Side-chain preferences of a minibinder against a DUF3168 domain-containing protein

A tryptophan lies on a strand of the target, a DUF3168 domain-containing protein, where it joins other aromatic residues and a largely nonpolar loop to form a hydrophobic patch. Elsewhere the site is more polar, with glutamines, threonines and acidic side chains. The binder, 72 residues long, lays two helices across this surface.

Target sequence: MDPQQELFTELLIRIKAEGYDVYDGFLPPEGTPYPFVYLADSQQTDVANKSAVFGNVYQTIHVWSNTPKNRGTVSEMLLGIKNICRRMRDTDNFTWLLKNVSQRILPDNTTKEPLLHGILEVEFKFY

Starting binder sequence: RSPEEERRYRAERRELKRQFRELNARLNAIFIEKQENRDGSPERQRELERQWAETAREQTEVMRRYLQLLQQ

In silico complex, binder last:
């Protein structure tokens, strides 16, 4: 089993289980309600040592919202997703450790109707 | 929205969807090349990681533009 695919699938399942609308691999349809999560493709690197083969998966997770009044909601969603990542331990074939988290919330003022863009960049080690 | 504005909106929406799908195909191609070159030079692996990151940033921008278009 590919580690990054297994992590991606597990993240998708757990984020949906929290009640969030999650999309992956395609643009959400017109009329999709805000806020929503977009689970981006991940990137994997492998590391081997004398005792074990393990590696890292880098995952980017996006939260999109369409109004300033949803800033608290975006922050809550990012916190909920971070907690899912912190609790990620065992999946079918791998054990996971959350190594790094980077969080940003960016207002997008380039058009008349601003968006809020929450970004999590997370690094997992797998064993 | 005027009929001309509606035509431009629909054309831009189609183009952004096409770009998003093209970028997905490019990300998948980079992933496949990384797998085929798993034992390749460290320089090659770093270049493929850089290409992946740039392509992923482009796709995020396409998504942003798409969402902004839907707001119009």
């Amino acid at each position: 089993m590919d580690p990054q695919q297994e992590l991606f699938t597990e993240l998708l399942i757990r984020i949906k289980a929290e009640g969030y609308d999650v999309y992956d691999g395609f643009l959400p349809p017109e009329g999709t309600p805000y806020p929503f999560v977009y689970l981006a493709d991940s990137q994997q690197t492998d590391v081997a040592n004398k005792s074990a083969v393990f590696g890292n998966v880098y995952q980017t997770i996006h939260v999109w919202s369409n109004t300033p009044k949803n800033r608290g909601t975006v922050s809550e969603m990012l916190l909920g997703i971070k907690n899912i990542c912190r609790r990620m331990r065992d999946t079918d074939n791998f054990t996971w450790l959350l190594k790094n988290v980077s969080q940003r919330i960016l207002p997008d003022n380039t058009t008349k109707e601003p968006l809020l863009h929450g970004i999590l960049e997370v690094e997992f080690k797998f064993y | 929205r005027s009929p001309e504005e509606e035509r431009r909106y629909r054309a831009e929406r189609r183009e952004l969807k096409r770009q998003f799908r093209e970028l997905n195909a490019r990300l998948n191609a980079i992933f496949i090349e990384k797998q085929e070159n798993r034992d390749g030079s460290p320089e090659r692996q770093r270049e493929l990681e850089r290409q992946w990151a740039e392509t992923a940033r482009e796709q995020t921008e396409v998504m942003r533009r798409y969402l902004q278009l839907l707001q119009q």

All structures here are predicted, and the binding outcomes are computed from their interfaces rather than measured.

In the starting model, binder Met63, Arg64 and Leu67 gather around that tryptophan, target Trp64, while the region where the helices join faces target Gln43 to Asp46. Each mutant is compared with its parent, the best design so far. Residues belong to the binder unless identified as the target's.

1. The first mutant has leucine in place of Lys34, proline in place of Leu67 and alanine in place of Gln71. In the parent, Lys34 hydrogen-bonds to target Gln43 and Gln44, Leu67 rests on target Phe36 and Trp64, and Gln71 meets target Glu113 and Leu115. Predicted binding is far weaker. No reliable pose emerges. Proline may disrupt the second helix, although its effect cannot be separated from the others.

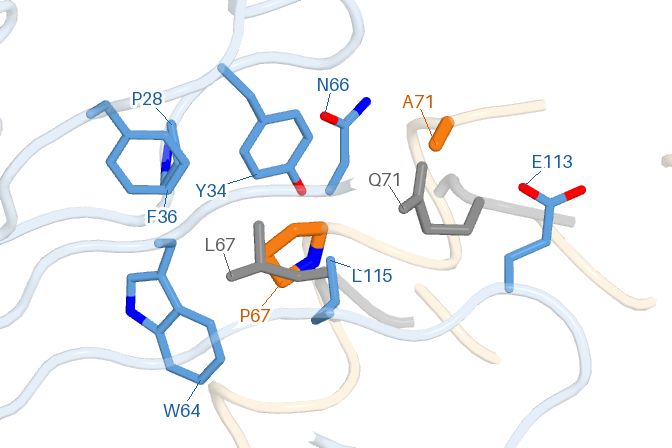
Proline in place of Leu67 and alanine in place of Gln71, overlaid on the parent's pose near target Phe36, Trp64 and Glu113, with old side chains gray, new ones orange and target residues blue. These views use one predicted model apiece and draw its polar contacts as dashes; some don't hold up in repeat predictions, and the text doesn't count them.

2. Serine in place of Glu49 shortens a second-helix side chain that lies against target Gln43 and Thr45. The predicted effect is neutral, and the parent is kept. Ser49 hydrogen-bonds to target Gln43, which may offset the lost packing.

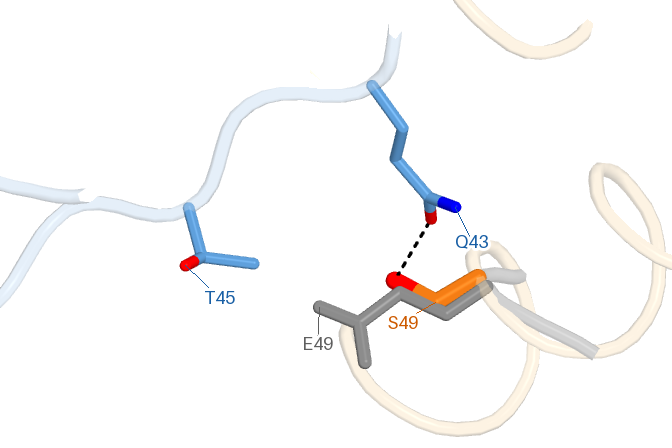
Serine in place of Glu49, beside target Gln43 and Thr45.

3. The first helix receives phenylalanine in place of Leu16, isoleucine in place of Phe20 and tyrosine in place of Asn24. Leu16 grazes target Leu27, Phe20 sits among target Phe26, Leu27 and Tyr38, and Asn24 hydrogen-bonds to the backbone of target Gly25. This mutant ranks far lower. Phe16 remains peripheral, Ile20 retains only target Phe26, and Tyr24 meets target Phe26, Ala40 and Asp41. The pose shifts and Arg13 loses its salt bridge, suggesting that the redistributed bulk fits poorly.

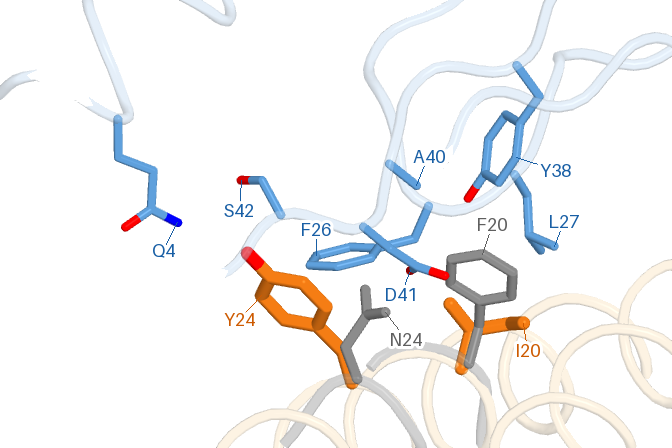
Tyrosine in place of Asn24 and isoleucine in place of Phe20 near target Phe26, Tyr38 and Asp41, with the parent overlaid on the new pose.

4. Tryptophan in place of Leu16 and tyrosine in place of Phe20 alter the same contacts around target Leu27, and serine in place of Phe31 removes a ring that touches target Gln4. The combination is computed to be strongly unfavorable. The binder cannot be placed with confidence, so crowding by the larger aromatics is only a conjecture.

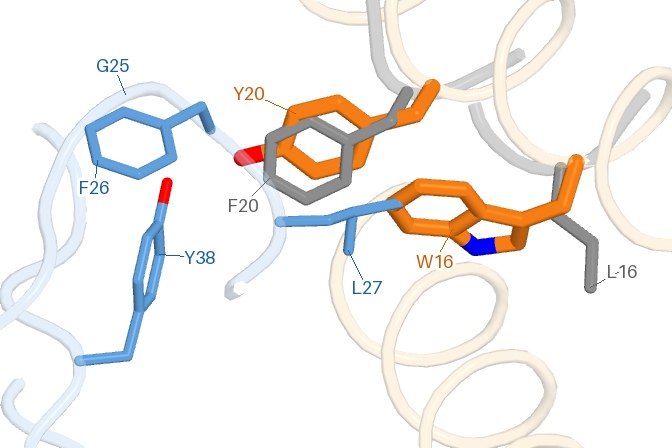
Tyrosine in place of Phe20 and tryptophan in place of Leu16, overlaid on the parent's pose near target Phe26, Leu27 and Tyr38.

5. This mutant carries alanine in place of Leu27, glutamate in place of Lys34 and phenylalanine in place of Leu70. The binder's Leu27 skims target Asp41, Lys34 bonds to target Gln43 and Gln44, and Leu70 leans on target Glu30. It is predicted to bind worse. Ala27 and Phe70 keep the earlier contacts, but Glu34 holds only target Gln43, and the pose moves. Losing the bond to the target Gln44 backbone may contribute.

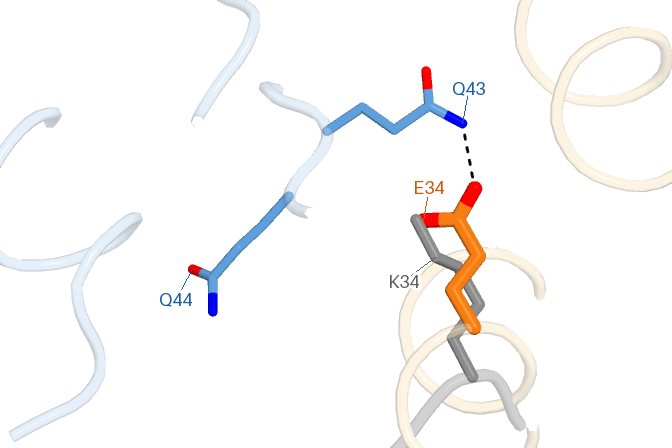
Glutamate in place of Lys34, with target Gln43 and Gln44.

6. Isoleucine in place of Leu27, near target Asp41, and leucine in place of Glu49, against target Gln43 and Thr45, accompany phenylalanine in place of Tyr66. That tyrosine covers target Leu27 and Pro28 and hydrogen-bonds to the proline's backbone. The predicted effect is negative. Ile27 engages target Asp41 more closely, but Leu49 keeps only target Gln43 and Phe66 only target Leu27. The missing hydroxyl, which tethered the ring to the target loop, is one plausible cause.

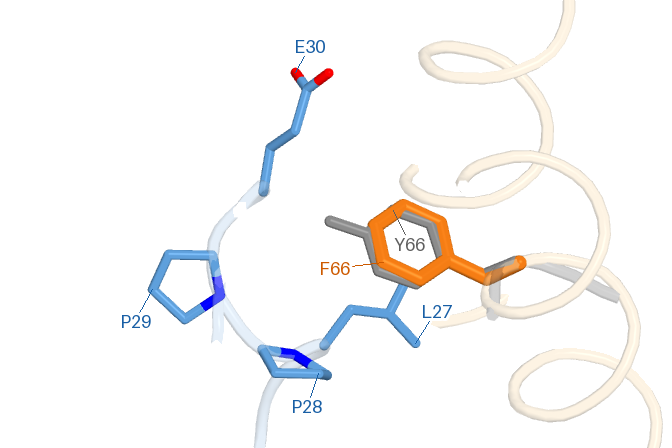
Phenylalanine in place of Tyr66, along target Leu27 to Glu30.

7. Lysine in place of Arg13, arginine in place of Lys17 and phenylalanine in place of Leu67 come together. Arg13 pairs with target Glu30, Lys17 brushes target Leu27, and Leu67 contacts target Phe36 and Trp64. The mutant ranks lower. Lys13 preserves the salt bridge, Arg17 stays marginal, and Phe67 additionally reaches target Leu27 and Pro28. However, Arg64, Tyr66 and Gln71 each lose some packing, so the ring may gain its contacts at its neighbors' expense.

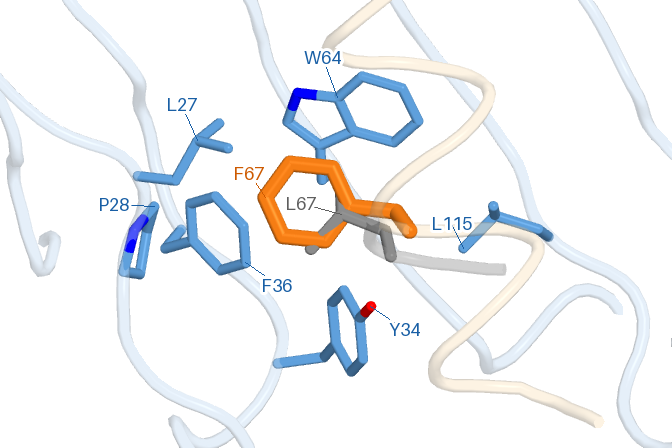
Phenylalanine in place of Leu67, among target Leu27, Pro28, Phe36 and Trp64.

8. Leucine in place of Met63 changes a single residue, which spans target Leu27, Tyr38 and Trp64. Predicted binding is much weaker. Leu63 no longer reaches the tryptophan, and distant contacts made by Phe31 and Lys34 also lapse. Both side chains are hydrophobic, so the difference is probably shape: unbranched methionine can extend across a patch that the shorter, forked leucine cannot.

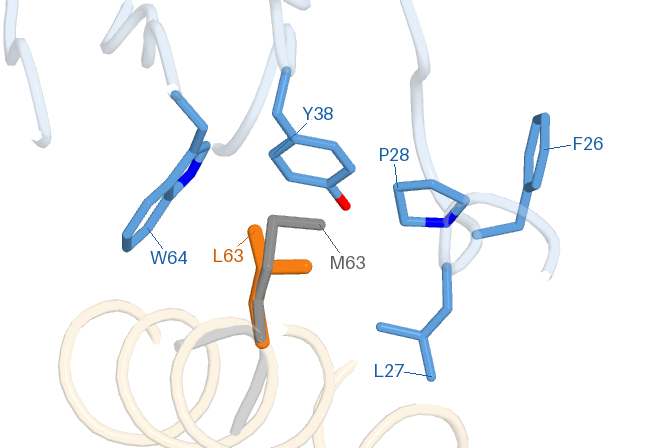
Leucine in place of Met63, facing target Leu27, Tyr38 and Trp64.

9. Here the binder has arginine in place of Leu27, histidine in place of Arg38 and leucine in place of Glu49. The original residues respectively graze target Asp41, form a salt bridge with target Asp46, and touch target Gln43 and Thr45. The set is computed to be unfavorable. Arg27 pairs with target Asp41, but His38 has no lasting contact and Leu49 scarcely reaches target Gln43. The new salt bridge apparently fails to repay these losses.

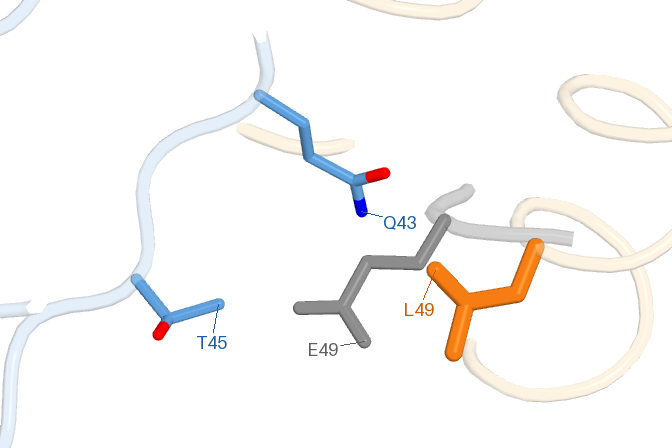
Leucine in place of Glu49, near target Gln43 and Thr45.

10. The second helix takes phenylalanine in place of Tyr66, lysine in place of Leu70 and leucine in place of Gln71. In the parent, these positions face target Leu27 and Pro28, target Glu30, and target Glu113 and Leu115, respectively. Predicted binding is weaker. Phe66 keeps its packing without the backbone hydrogen bond, Lys70 turns to target Thr111 and Glu113, and Leu71 disengages. The tyrosine hydroxyl is again a suspect, though it is not tested alone.

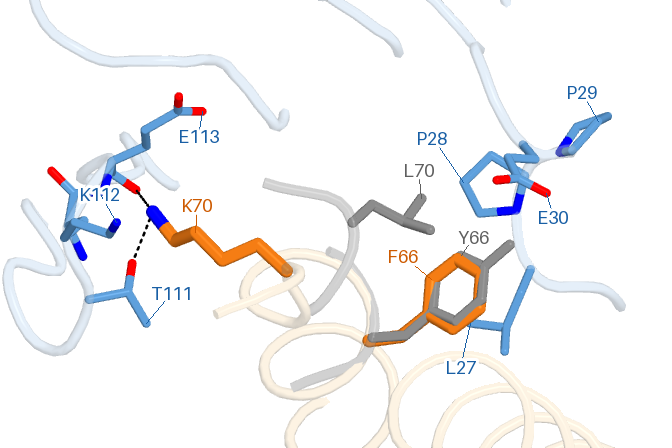
Phenylalanine in place of Tyr66 and lysine in place of Leu70, with target Pro28, Glu30, Thr111 and Glu113.

11. Serine in place of Asn24 replaces the amide that bonds to the backbone of target Gly25. This mutant is predicted to bind worse. Ser24 finds no stable partner, and Phe31, Lys34 and Arg38 also lose contacts. Serine is probably too short to make a bond that helps seat the first helix.

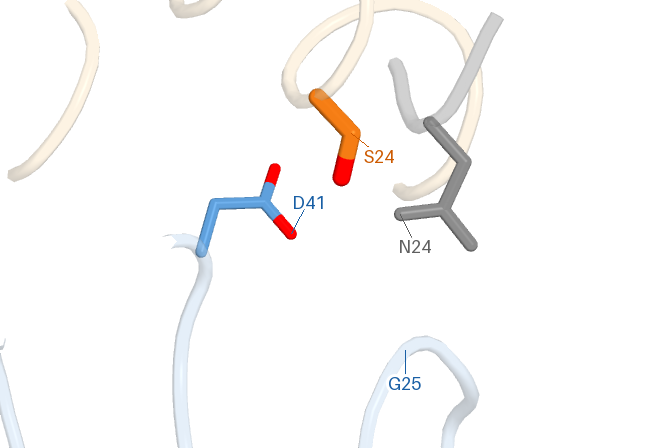
Serine in place of Asn24, with target Gly25 and Asp41.

12. Glutamine in place of Lys17 removes a charge from a residue in glancing contact with target Leu27. The ranking is essentially unchanged, and the starting design remains the parent. Gln17 is just as peripheral, which suggests that this charge contributes little.

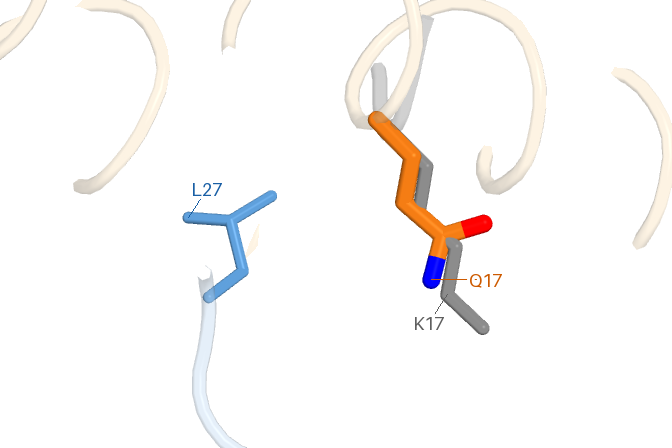
Glutamine in place of Lys17, beside target Leu27.

13. Tyrosine in place of Arg38, aspartate in place of Glu49 and valine in place of Gln71 affect, in turn, the salt bridge to target Asp46, contact with target Gln43 and Thr45, and contact with target Glu113 and Leu115. The predicted effect is strongly negative. The new tyrosine has no consistent partner, Asp49 hydrogen-bonds to target Gln43, and Val71 retains only target Glu113. As in mutant 9, losing the salt bridge may be part of the cost.

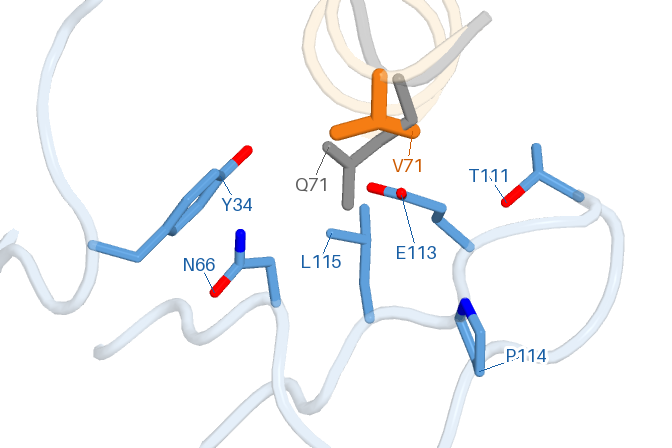
Valine in place of Gln71, near target Glu113, Pro114 and Leu115.

14. Glutamine in place of Phe31 and isoleucine in place of Lys34 are combined with glycine in place of Asp39. Phe31 touches target Gln4, Lys34 bonds to target Gln43 and Gln44, and Asp39, in the connecting loop, has no regular target partner. The mutant ranks higher and becomes the parent. Gln31 takes over the hydrogen bond to the target Gln44 backbone, Ile34 lies against target Gln43, and Glu49 now bonds to target Thr45. This exchange of polar and nonpolar roles may suit the strand, although glycine could also help by relaxing the loop.

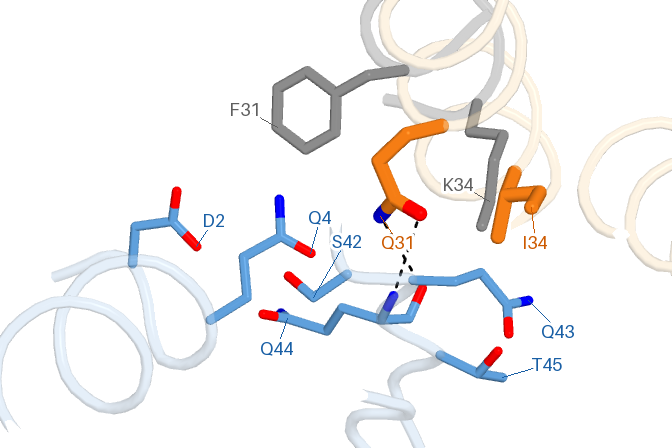
Glutamine in place of Phe31 and isoleucine in place of Lys34, with target Gln4, Gln43 and Gln44.

15. Leucine in place of Gln68 replaces a residue that hydrogen-bonds to target Asp108 and rests against target Thr111 and Leu115. Predicted binding is about the same, and the mutation is not retained. Leu68 contacts only target Leu115. The lost hydrogen bond may bring little net benefit, as is common where water competes.

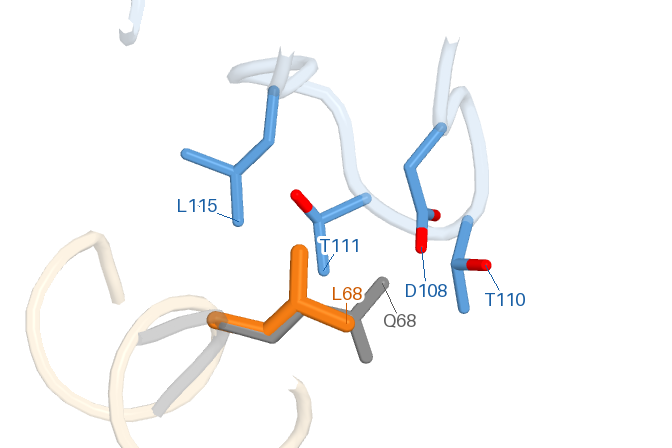
Leucine in place of Gln68, near target Asp108, Thr111 and Leu115.

16. Glutamate in place of Arg13 reverses the charge that pairs with target Glu30. The mutation is computed to be roughly neutral, leaving the parent as it is. Glu13 sits close to a like charge, but Arg10 now forms a salt bridge with target Glu30, which probably compensates.

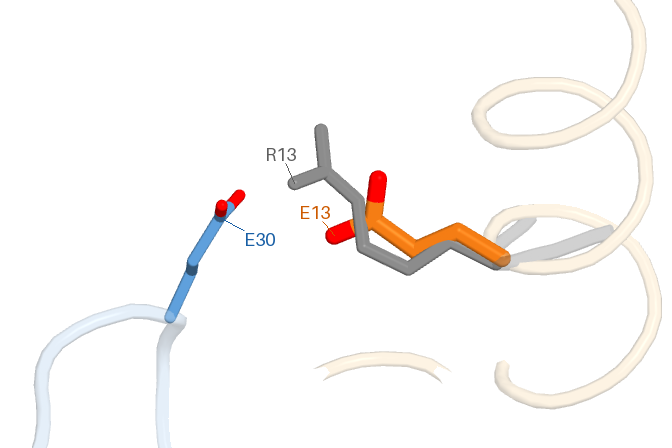
Glutamate in place of Arg13, with target Glu30.

17. Leucine in place of Gln35 alters a first-helix residue with no persistent target contact. The predicted effect is positive, and the mutation is kept. Leu35 settles against target Gln44, while Gln31 gains contact with target Gln4 and Trp52 with target Tyr58. Leucine probably covers the nonpolar stem of target Gln44 and steadies this end of the interface.

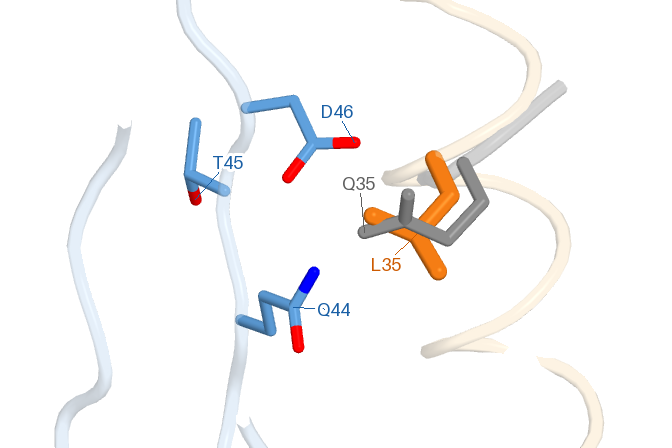
Leucine in place of Gln35, beside target Gln44, Thr45 and Asp46.

The best design overall is mutant 17, which carries Gln31, Ile34, Leu35 and Gly39. It ranks far higher than the starting design, and its interface is predicted with confidence.

Final binder sequence: RSPEEERRYRAERRELKRQFRELNARLNAIQIEILENRGGSPERQRELERQWAETAREQTEVMRRYLQLLQQ

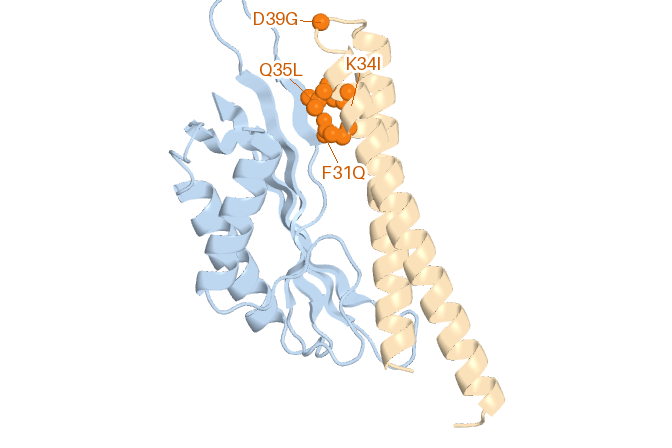
The final complex, with the target pale blue, the binder pale orange and side chains that differ from the start as orange spheres.

The predictions favor a binder that fits closely over the patch formed by target Leu27, Phe36, Tyr38 and Trp64. The clearest preference is for a long, flexible methionine at position 63. Phe20, Tyr66 and Leu67 complete this core, and every mutant that changes them ranks lower, though always with other mutations present. Trp52, Thr60 and Arg64 keep their contacts in the final model but are never varied.

Along target Gln43 to Asp46, the favored arrangement is a hydrogen-bonding amide at position 31, aliphatic side chains at 34 and 35, and arginine at 38. Of these, only Leu35 is tested alone. Asparagine is preferred to serine at position 24 in the starting design, although its hydrogen bond does not appear in the final model. Positions 13, 17, 49 and 68 tolerate the single mutations tried. The computed results argue against leucine at 63 and, more tentatively, against proline within the second helix, extra bulk in the core, and loss of the Tyr66 hydroxyl or the Arg38 salt bridge.